Fitting a minibinder to a Bacillales spore coat protein

A cysteine sits on one strand of our target, a spore coat protein from Bacillales, offering a partner both its backbone and its sulfur-bearing side chain. The site around it is largely hydrophobic, with a few charged residues. The binder is a 66-residue miniprotein.

Target sequence, possibly a single domain of the protein: MAILKDCSSKPSCEVELNIKFVNDESVEFHIDFRSGNAFPEVNTEIVCLKRDFLKLLDDLQHIDNIHLSMLEFLDPGLCIYHIPEYGTYHFPGYGLFQMPEQERQENEPRIKLIFVLDAGEKNQLAATGCGPALCLIVKMDQIKEFVECLIVDVNQY

Starting binder: MVMIFENDKGEELIVLRRERDGRIRFLAFLIFPDGTVKVREVEDPNVAIEEFKAQGPALMKAFYDN

Computed backbone of the complex, before any changes:
């Protein structure tokens, strides 16, 4: 079982991923979205190829705070979008903005992860990418710990 | 491409450009203060942006073009 918790000042948001079964070809896991005491509770079970799950873990380990990345699992319906929170921003028609240097130097970089389930909910088409979703603000070390827990869990099978 | 807007209610709009099968699509993520997100596909990101700005004062927080 691995839990990724929002580290910002907003309500206790978290994503839990619990591996249910692993064999040579497949991983089955349960994923649960929580937003403080607020409901709706969003949970589902996903069965995927083991190679796709391991690729997800590898991609998560290589997230940085500079480059946008989109970690999409098209079938079945888990997408993870990574948006760096720091950086130089260019606003068309408004100019350049930069996160204040002091804030970047004093804080471990935080990143925004958006988890989207059931990306093709209406028609089982992953092209829509429009299912239940939760946004977490997390630190890089939290992602590494989350992945390490999942690697341990996968290796128990 | 990513555009991020924030309003005075603590809501964020994130617009992402997505290319698949030679087609360009945009996703609009409306993020609420409790962390929940509404996701929709839009053909024109300016429509989503104008809808967000119609709710009240909004500031572009970030633009990331890779």

That cysteine is the target's Cys135. The binder's fourth strand runs beside it, with backbone hydrogen bonds from Gly35 to Cys135 and from Val37 to the target's Ala133. The binder's second and third strands cover the target's Tyr81, Ile83 and Ile114, and salt bridges reach the target's Glu72 and Lys112.

Every structure here, and every verdict on whether binding rises, falls or holds, comes from computation rather than experiment. Each mutant carries one swap, chosen by a script, and is compared with the reference, meaning the best design so far. The starting binder is the first reference.

Mutant 1. I31V trims a carbon from the binder's Ile31, which rests against the target's Cys135 from the third strand. Computed binding stays about level, and the reference stands. Valine still reaches Cys135, so the extra carbon seems unnecessary for that contact. Elsewhere, the binder's Tyr64 picks up the target's Gly87.

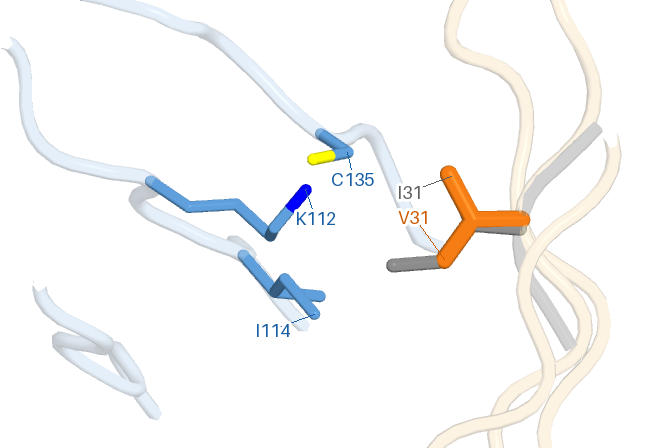
I31V beside Lys112, Ile114 and Cys135, with the old side chain in gray, the new one in orange and target residues in blue. These views use one predicted model apiece and draw its polar contacts as dashes; the description keeps to bonds found in a majority of the models.

Mutant 2. Y64H puts a smaller, more polar ring on the binder's fifth strand, where Tyr64 only grazes the target's Ile66. The swap is predicted to leave binding much as it was and is not kept. The binder shifts on the target and histidine meets the target's Phe91, an arrangement that apparently offers no net advantage.

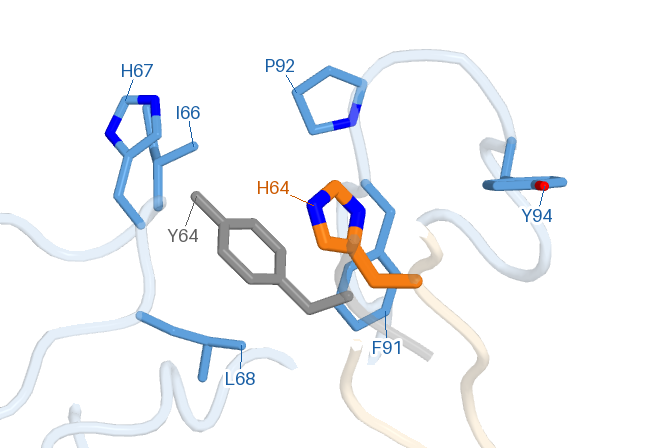
Y64H with the target's Ile66, His67, Leu68, Phe91, Pro92 and Tyr94.

Mutant 3. P45K replaces a proline in the binder's helix that has no lasting contact with the target. Computed binding goes up, and this mutant becomes the reference. Lys45 makes no lasting contact either, though the binder's Leu16 now touches the target's Leu68. Exchanging a rigid proline for a helix-friendly lysine may let the fold settle differently, but the contacts at position 45 do not explain the gain.

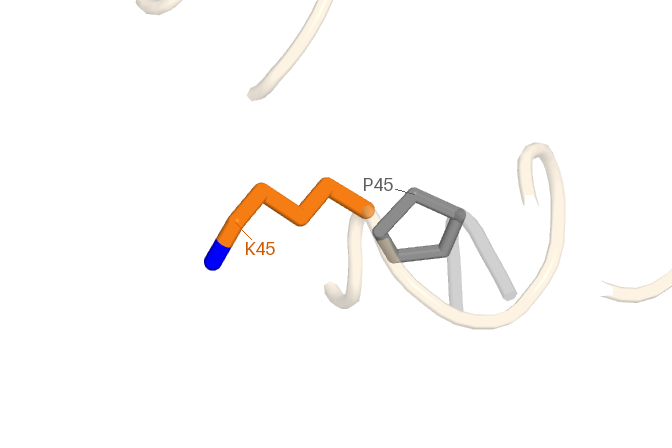
P45K, with no target residue near enough to be drawn.

Mutant 4. K61S removes a long, positive side chain from the binder's fifth strand, where Lys61 brushes the target's Tyr89. Predicted binding hardly moves, so lysine stays. Serine brushes Tyr89 too, suggesting that neither length nor charge matters much here in this design.

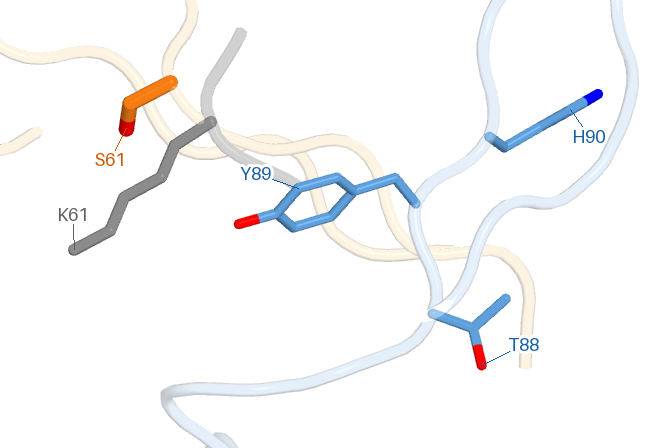
K61S near the target's Thr88, Tyr89 and His90.

Mutant 5. V37F brings an aromatic ring to the binder's fourth strand. Val37 nestles among the target's Ile114, Ala133, Leu134 and Cys135 while its backbone bonds to Ala133. The swap is predicted to weaken binding sharply and is dropped. The mutant cannot be placed reliably on the target, so its contacts are unknown. Probably the ring needs more room than the paired strands allow.

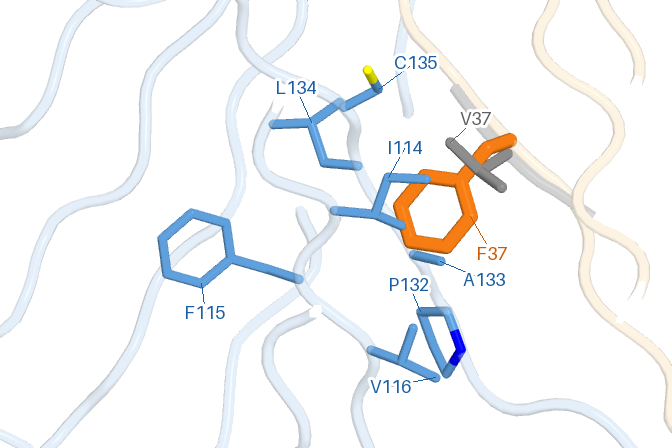
V37F laid onto the earlier design's pose, among target residues including Ile114, Val116, Ala133, Leu134 and Cys135.

Mutant 6. L59R turns a hydrophobic residue into a charged one on the binder's fifth strand, where Leu59 has no consistent partner on the target. There is little change in computed binding, and the reference is unchanged. Arginine finds no partner either, which likely explains why such different chemistry is tolerated.

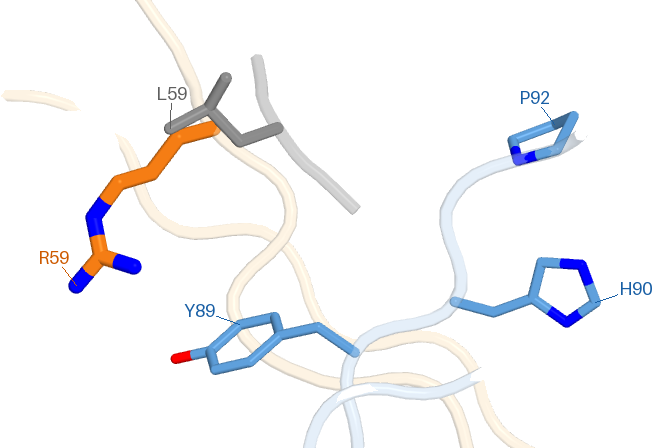
L59R with the target's Tyr89, His90 and Pro92.

Mutant 7. I31L keeps the size of the binder's Ile31, the neighbor of the target's Cys135, but moves its branch one carbon outward. Computed binding goes down, and the swap is discarded. Leucine touches the target's Lys112 as well as Cys135, while the binder's Ile14 loses Lys112 and its Arg18 loses the target's Met70. Isoleucine and valine both branch next to the backbone, a shape that suits strands, and leucine may fit less neatly without it.

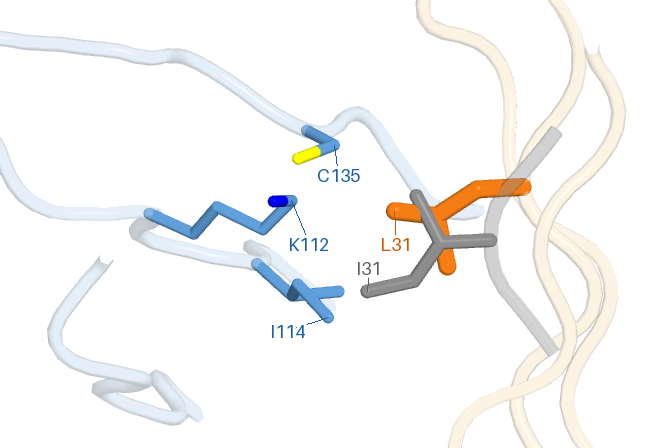
I31L beside the target's Lys112, Ile114 and Cys135.

Mutant 8. R17N shortens and neutralizes the binder's Arg17, a second-strand residue in only glancing contact with the target's Met70. Binding is predicted to hold roughly steady, and arginine remains. Asparagine makes the same faint contact, so the positive charge seems to contribute little.

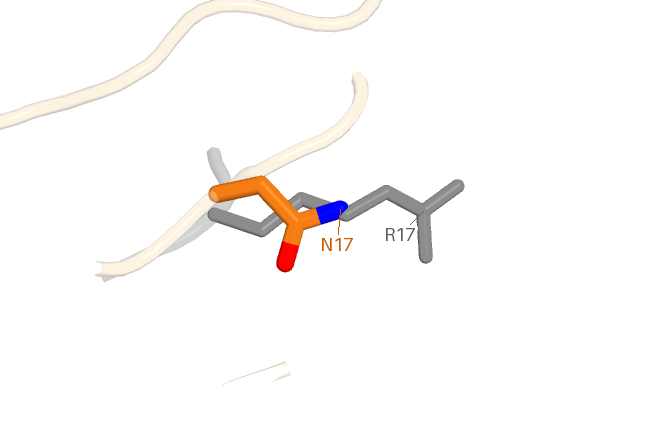
R17N, with no target residue within drawing range.

Mutant 9. M60S puts a small polar residue in place of the binder's Met60, which skims the target's His90 from the fifth strand. The mutant comes out about even in computed binding and is not adopted. Serine has no lasting contact with the target, and the touch it gives up was probably too light to matter.

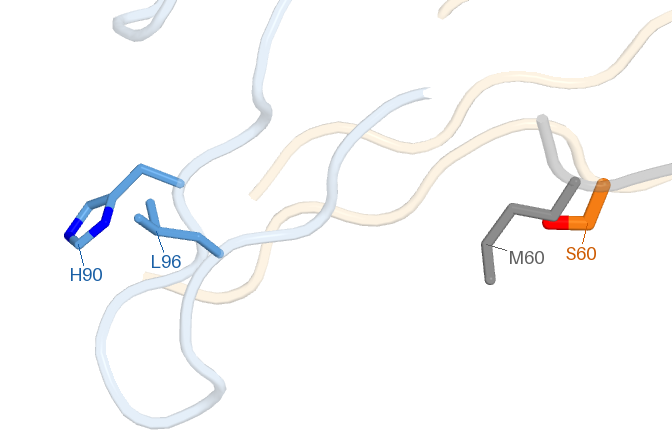
M60S near the target's His90 and Leu96.

Mutant 10. E41D shortens an acidic side chain on the binder's fourth strand, where Glu41 has no regular contact with the target. Predicted binding is essentially preserved, and the reference stays. Aspartate also goes without a partner. A salt bridge between the binder's Arg20 and the target's Asp75 disappears, apparently at little cost.

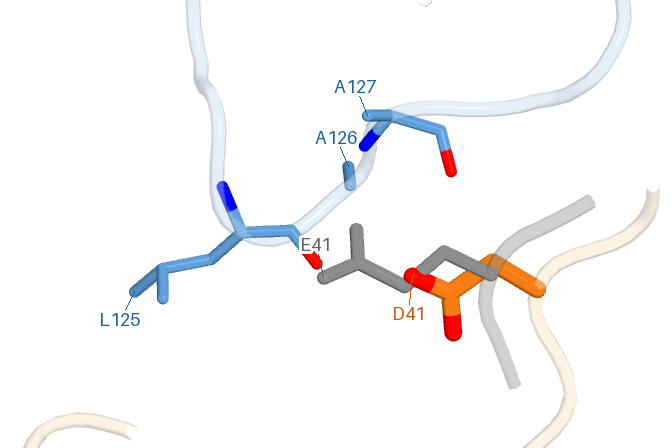
E41D with the target's Leu125, Ala126 and Ala127.

Mutant 11. L16I reshapes the binder's Leu16, which lies on the second strand against the target's Leu68, Met70, Tyr81 and Ile83. The swap is predicted to strengthen binding, and it joins P45K in a new reference. Isoleucine keeps Leu68 and Met70 but lets go of Tyr81 and Ile83, so broader contact is not the explanation. Its branch near the backbone may steady the strand while still giving this greasy patch a hydrophobic partner.

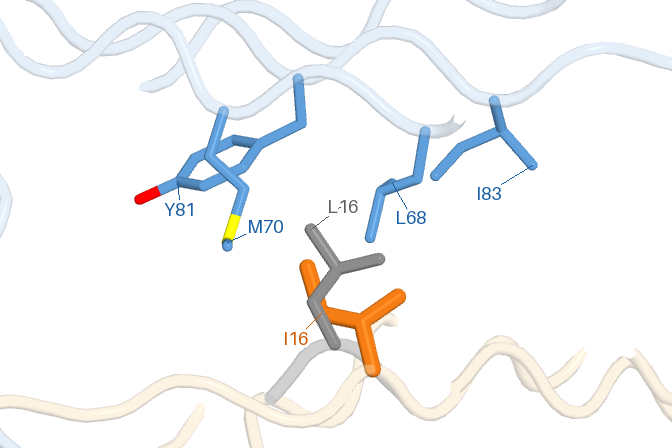
L16I among the target's Leu68, Met70, Tyr81 and Ile83.

Mutant 12. R17W places a bulky double ring where the binder's Arg17 grazes the target's Met70. Computed binding drops steeply, so the swap is left behind. Tryptophan has no lasting target contact, and the binder moves: its Val39 meets the target's Val116, but its Arg18 loses the salt bridge to the target's Glu72. Since asparagine is tolerated here, the trouble is more likely the added bulk than the missing charge.

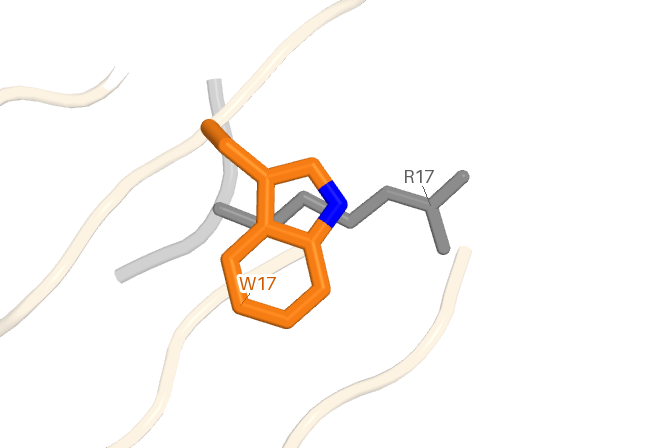
R17W, with no target residue close enough to appear.

Mutant 13. V37L adds a carbon to the binder's Val37, which sits against the target's Ile114, Ala133, Leu134 and Cys135 and shares a backbone hydrogen bond with Ala133. Predicted binding falls a long way, and valine stays. As with phenylalanine, no trustworthy bound arrangement emerges. Even a modest increase in size seems to be too much here.

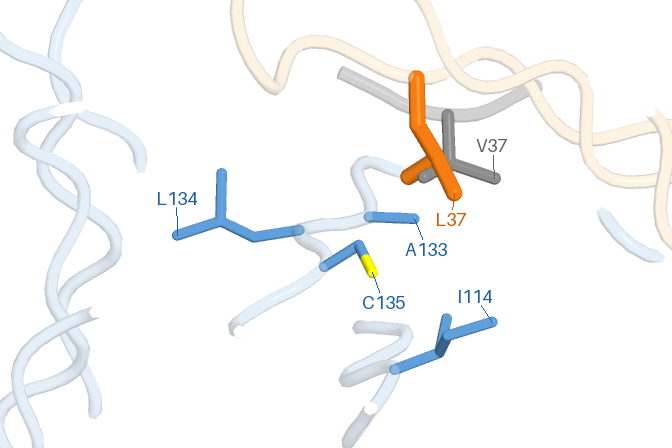
V37L with the target's Ile114, Ala133, Leu134 and Cys135.

Mutant 14. I31V returns, now alongside P45K and L16I, with the binder's Ile31 still resting on the target's Cys135. Computed binding goes up, making this mutant the reference. Valine holds on to Cys135, while the binder's Val2 gains the target's Pro84 and its Ile14 loses the target's Lys112. The smaller branched residue may let the sheet sit a little differently. The same swap was neutral in the starting binder, so its benefit appears to depend on the earlier changes, though these mutants cannot say which one.

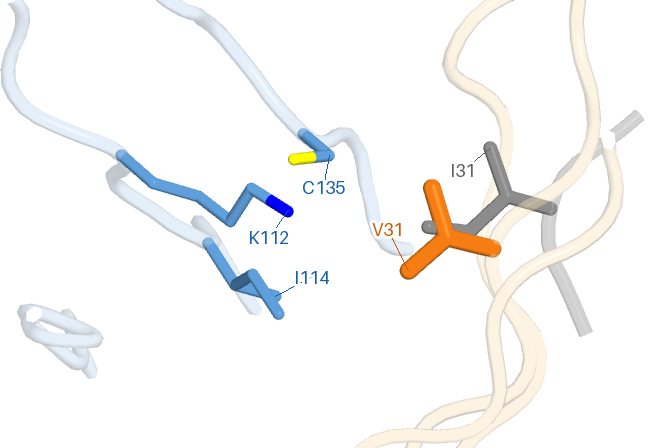
I31V next to the target's Lys112, Ile114 and Cys135.

Mutant 15. E12M takes the charge off the binder's Glu12, a second-strand residue that forms a salt bridge with the target's Lys112 while lying near the like-charged Glu85 of the target. The swap is predicted to weaken binding greatly and is not retained. Methionine leans on Lys112 but cannot pair with its charge. The binder shifts, its Val2 leaves the target's Pro84, and its Lys61 is no longer near Lys112. The salt bridge seems to be worth more than any relief from repulsion.

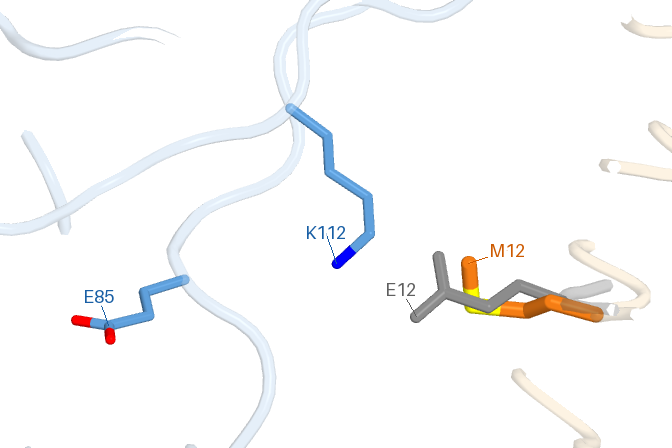
E12M with the target's Glu85 and Lys112.

Mutant 16. V37L is tried on the updated reference, where the binder's Val37 still meets the target's Ile114, Ala133, Leu134 and Cys135 and bonds to the Ala133 backbone. Computed binding goes far down, and the reference holds. This time the model shows leucine touching the same residues, but without the backbone hydrogen bond. The binder's Val2 also loses Pro84, and new contacts from its Ile14 to Lys112 and its Arg20 to Glu72 do not compensate. A larger side chain plausibly props the strands apart, which would fit the phenylalanine result too.

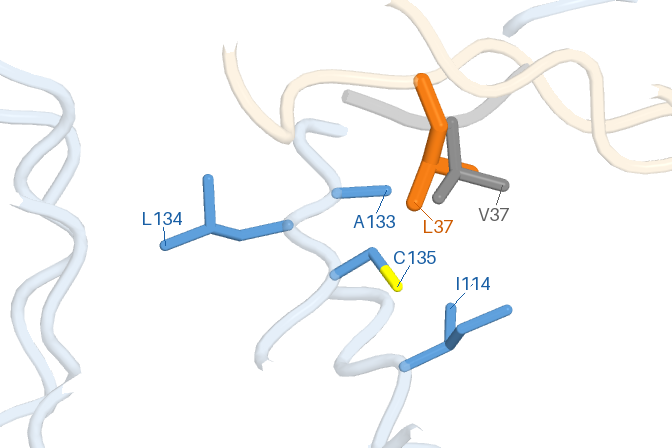
V37L amid the target's Ile114, Ala133, Leu134 and Cys135.

Mutant 17. R18Y puts a neutral ring in place of the binder's Arg18, which lies along the target's Met70 from the second strand and forms a salt bridge with the target's Glu72. Binding is predicted to be much weaker, so arginine is kept. Tyrosine holds neither partner. The binder's Val2 loses Pro84, although its Ile14 gains Lys112 and its Phe63 gains His90. Arginine probably suits this spot because it offers methionine a long stem and glutamate a positive tip.

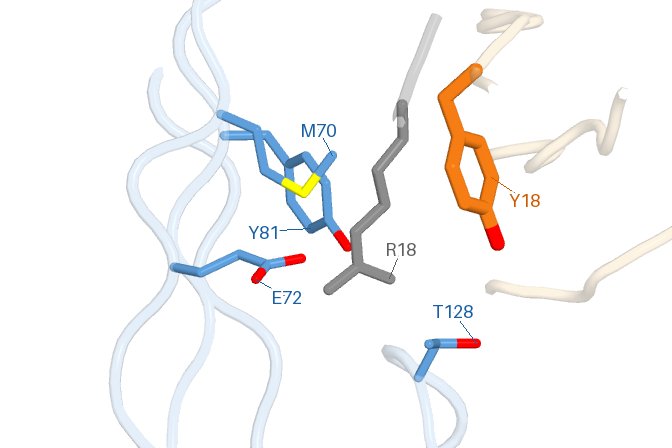
R18Y with the target's Met70, Glu72, Tyr81 and Thr128.

Mutant 18. E12Y sets an aromatic residue where the binder's Glu12 pairs with the target's Lys112, close to the target's Glu85. Computed binding suffers a large drop, and the swap is set aside. Tyrosine only grazes Lys112. The binder's Phe63 gains His90, but its Val2 again loses Pro84 and its Lys61 again leaves the vicinity of Lys112. With a flexible chain and a ring faring alike, the missing negative charge is the likely common cause.

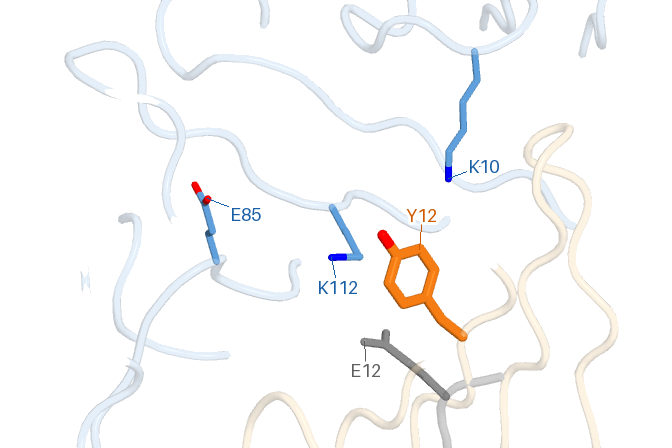
E12Y near the target's Lys10, Glu85 and Lys112.

Mutant 19. Y64F removes the hydroxyl from the binder's Tyr64, which in this reference rests on the target's Pro84 and hydrogen-bonds to the backbone of the target's Tyr86. Predicted binding is about the same, and tyrosine stays. Phenylalanine loses the hydrogen bond but touches both Pro84 and Glu85, while the binder's Arg20 gains a salt bridge to Glu72. The hydrogen bond is either minor or offset by these contacts.

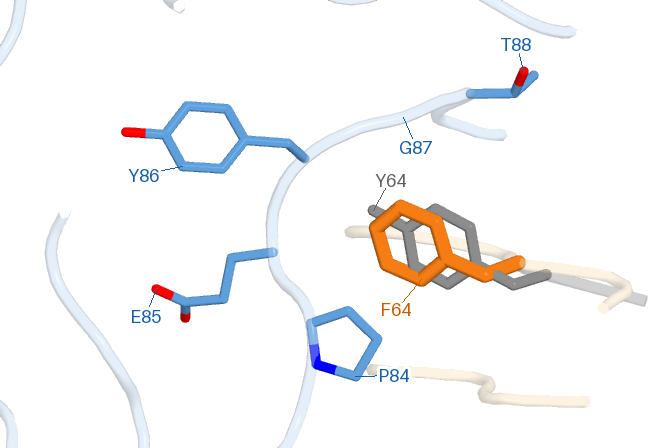
Y64F beside the target's Pro84, Glu85, Tyr86, Gly87 and Thr88.

The best design overall is mutant 14, which carries L16I, I31V and P45K. It is predicted to bind far more strongly than the starting binder, and its interface is modelled with confidence.

Final binder: MVMIFENDKGEELIVIRRERDGRIRFLAFLVFPDGTVKVREVEDKNVAIEEFKAQGPALMKAFYDN

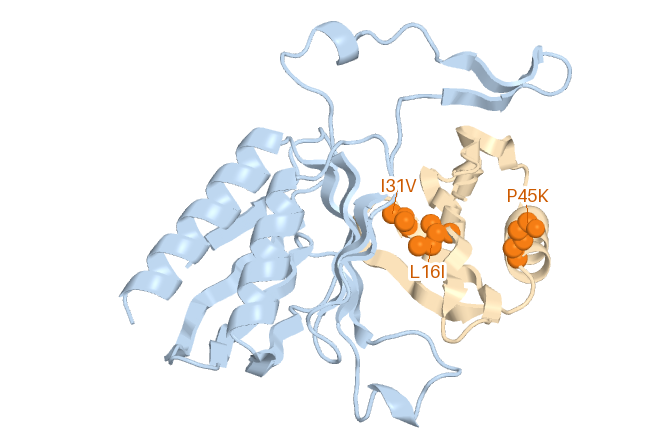
The final complex, with the target in pale blue, the binder in pale orange and the side chains that differ from the start as orange spheres.

So what does this target want? The predictions favor a binder strand paired closely with the target's Ala133 and Cys135, through the backbones of Val37 and Gly35. Valine is the favored side chain at binder position 37, where both leucine and phenylalanine sharply lower computed binding.

Around that pairing, the predictions favor compact hydrophobic residues that branch next to the backbone: valine at binder position 31 against Cys135, and isoleucine at 16 against Leu68 and Met70. Leucine does less well at both. In the final model Ile16 also reaches the target's Tyr81, as do the binder's Leu27 and Phe29, though those two were never varied.

The favored charges are a negative Glu12 for the target's Lys112 and a positive Arg18 for its Glu72. Every uncharged replacement tried at these positions carries a large predicted cost. Away from the contacts, lysine is favored over proline at binder position 45, for reasons that remain unclear. Positions 41, 59, 60, 61 and 64 tolerate the swaps tried, without a predicted gain. Position 17 accepts asparagine, but the predictions argue against a side chain as bulky as tryptophan there, even though the original arginine scarcely meets the target.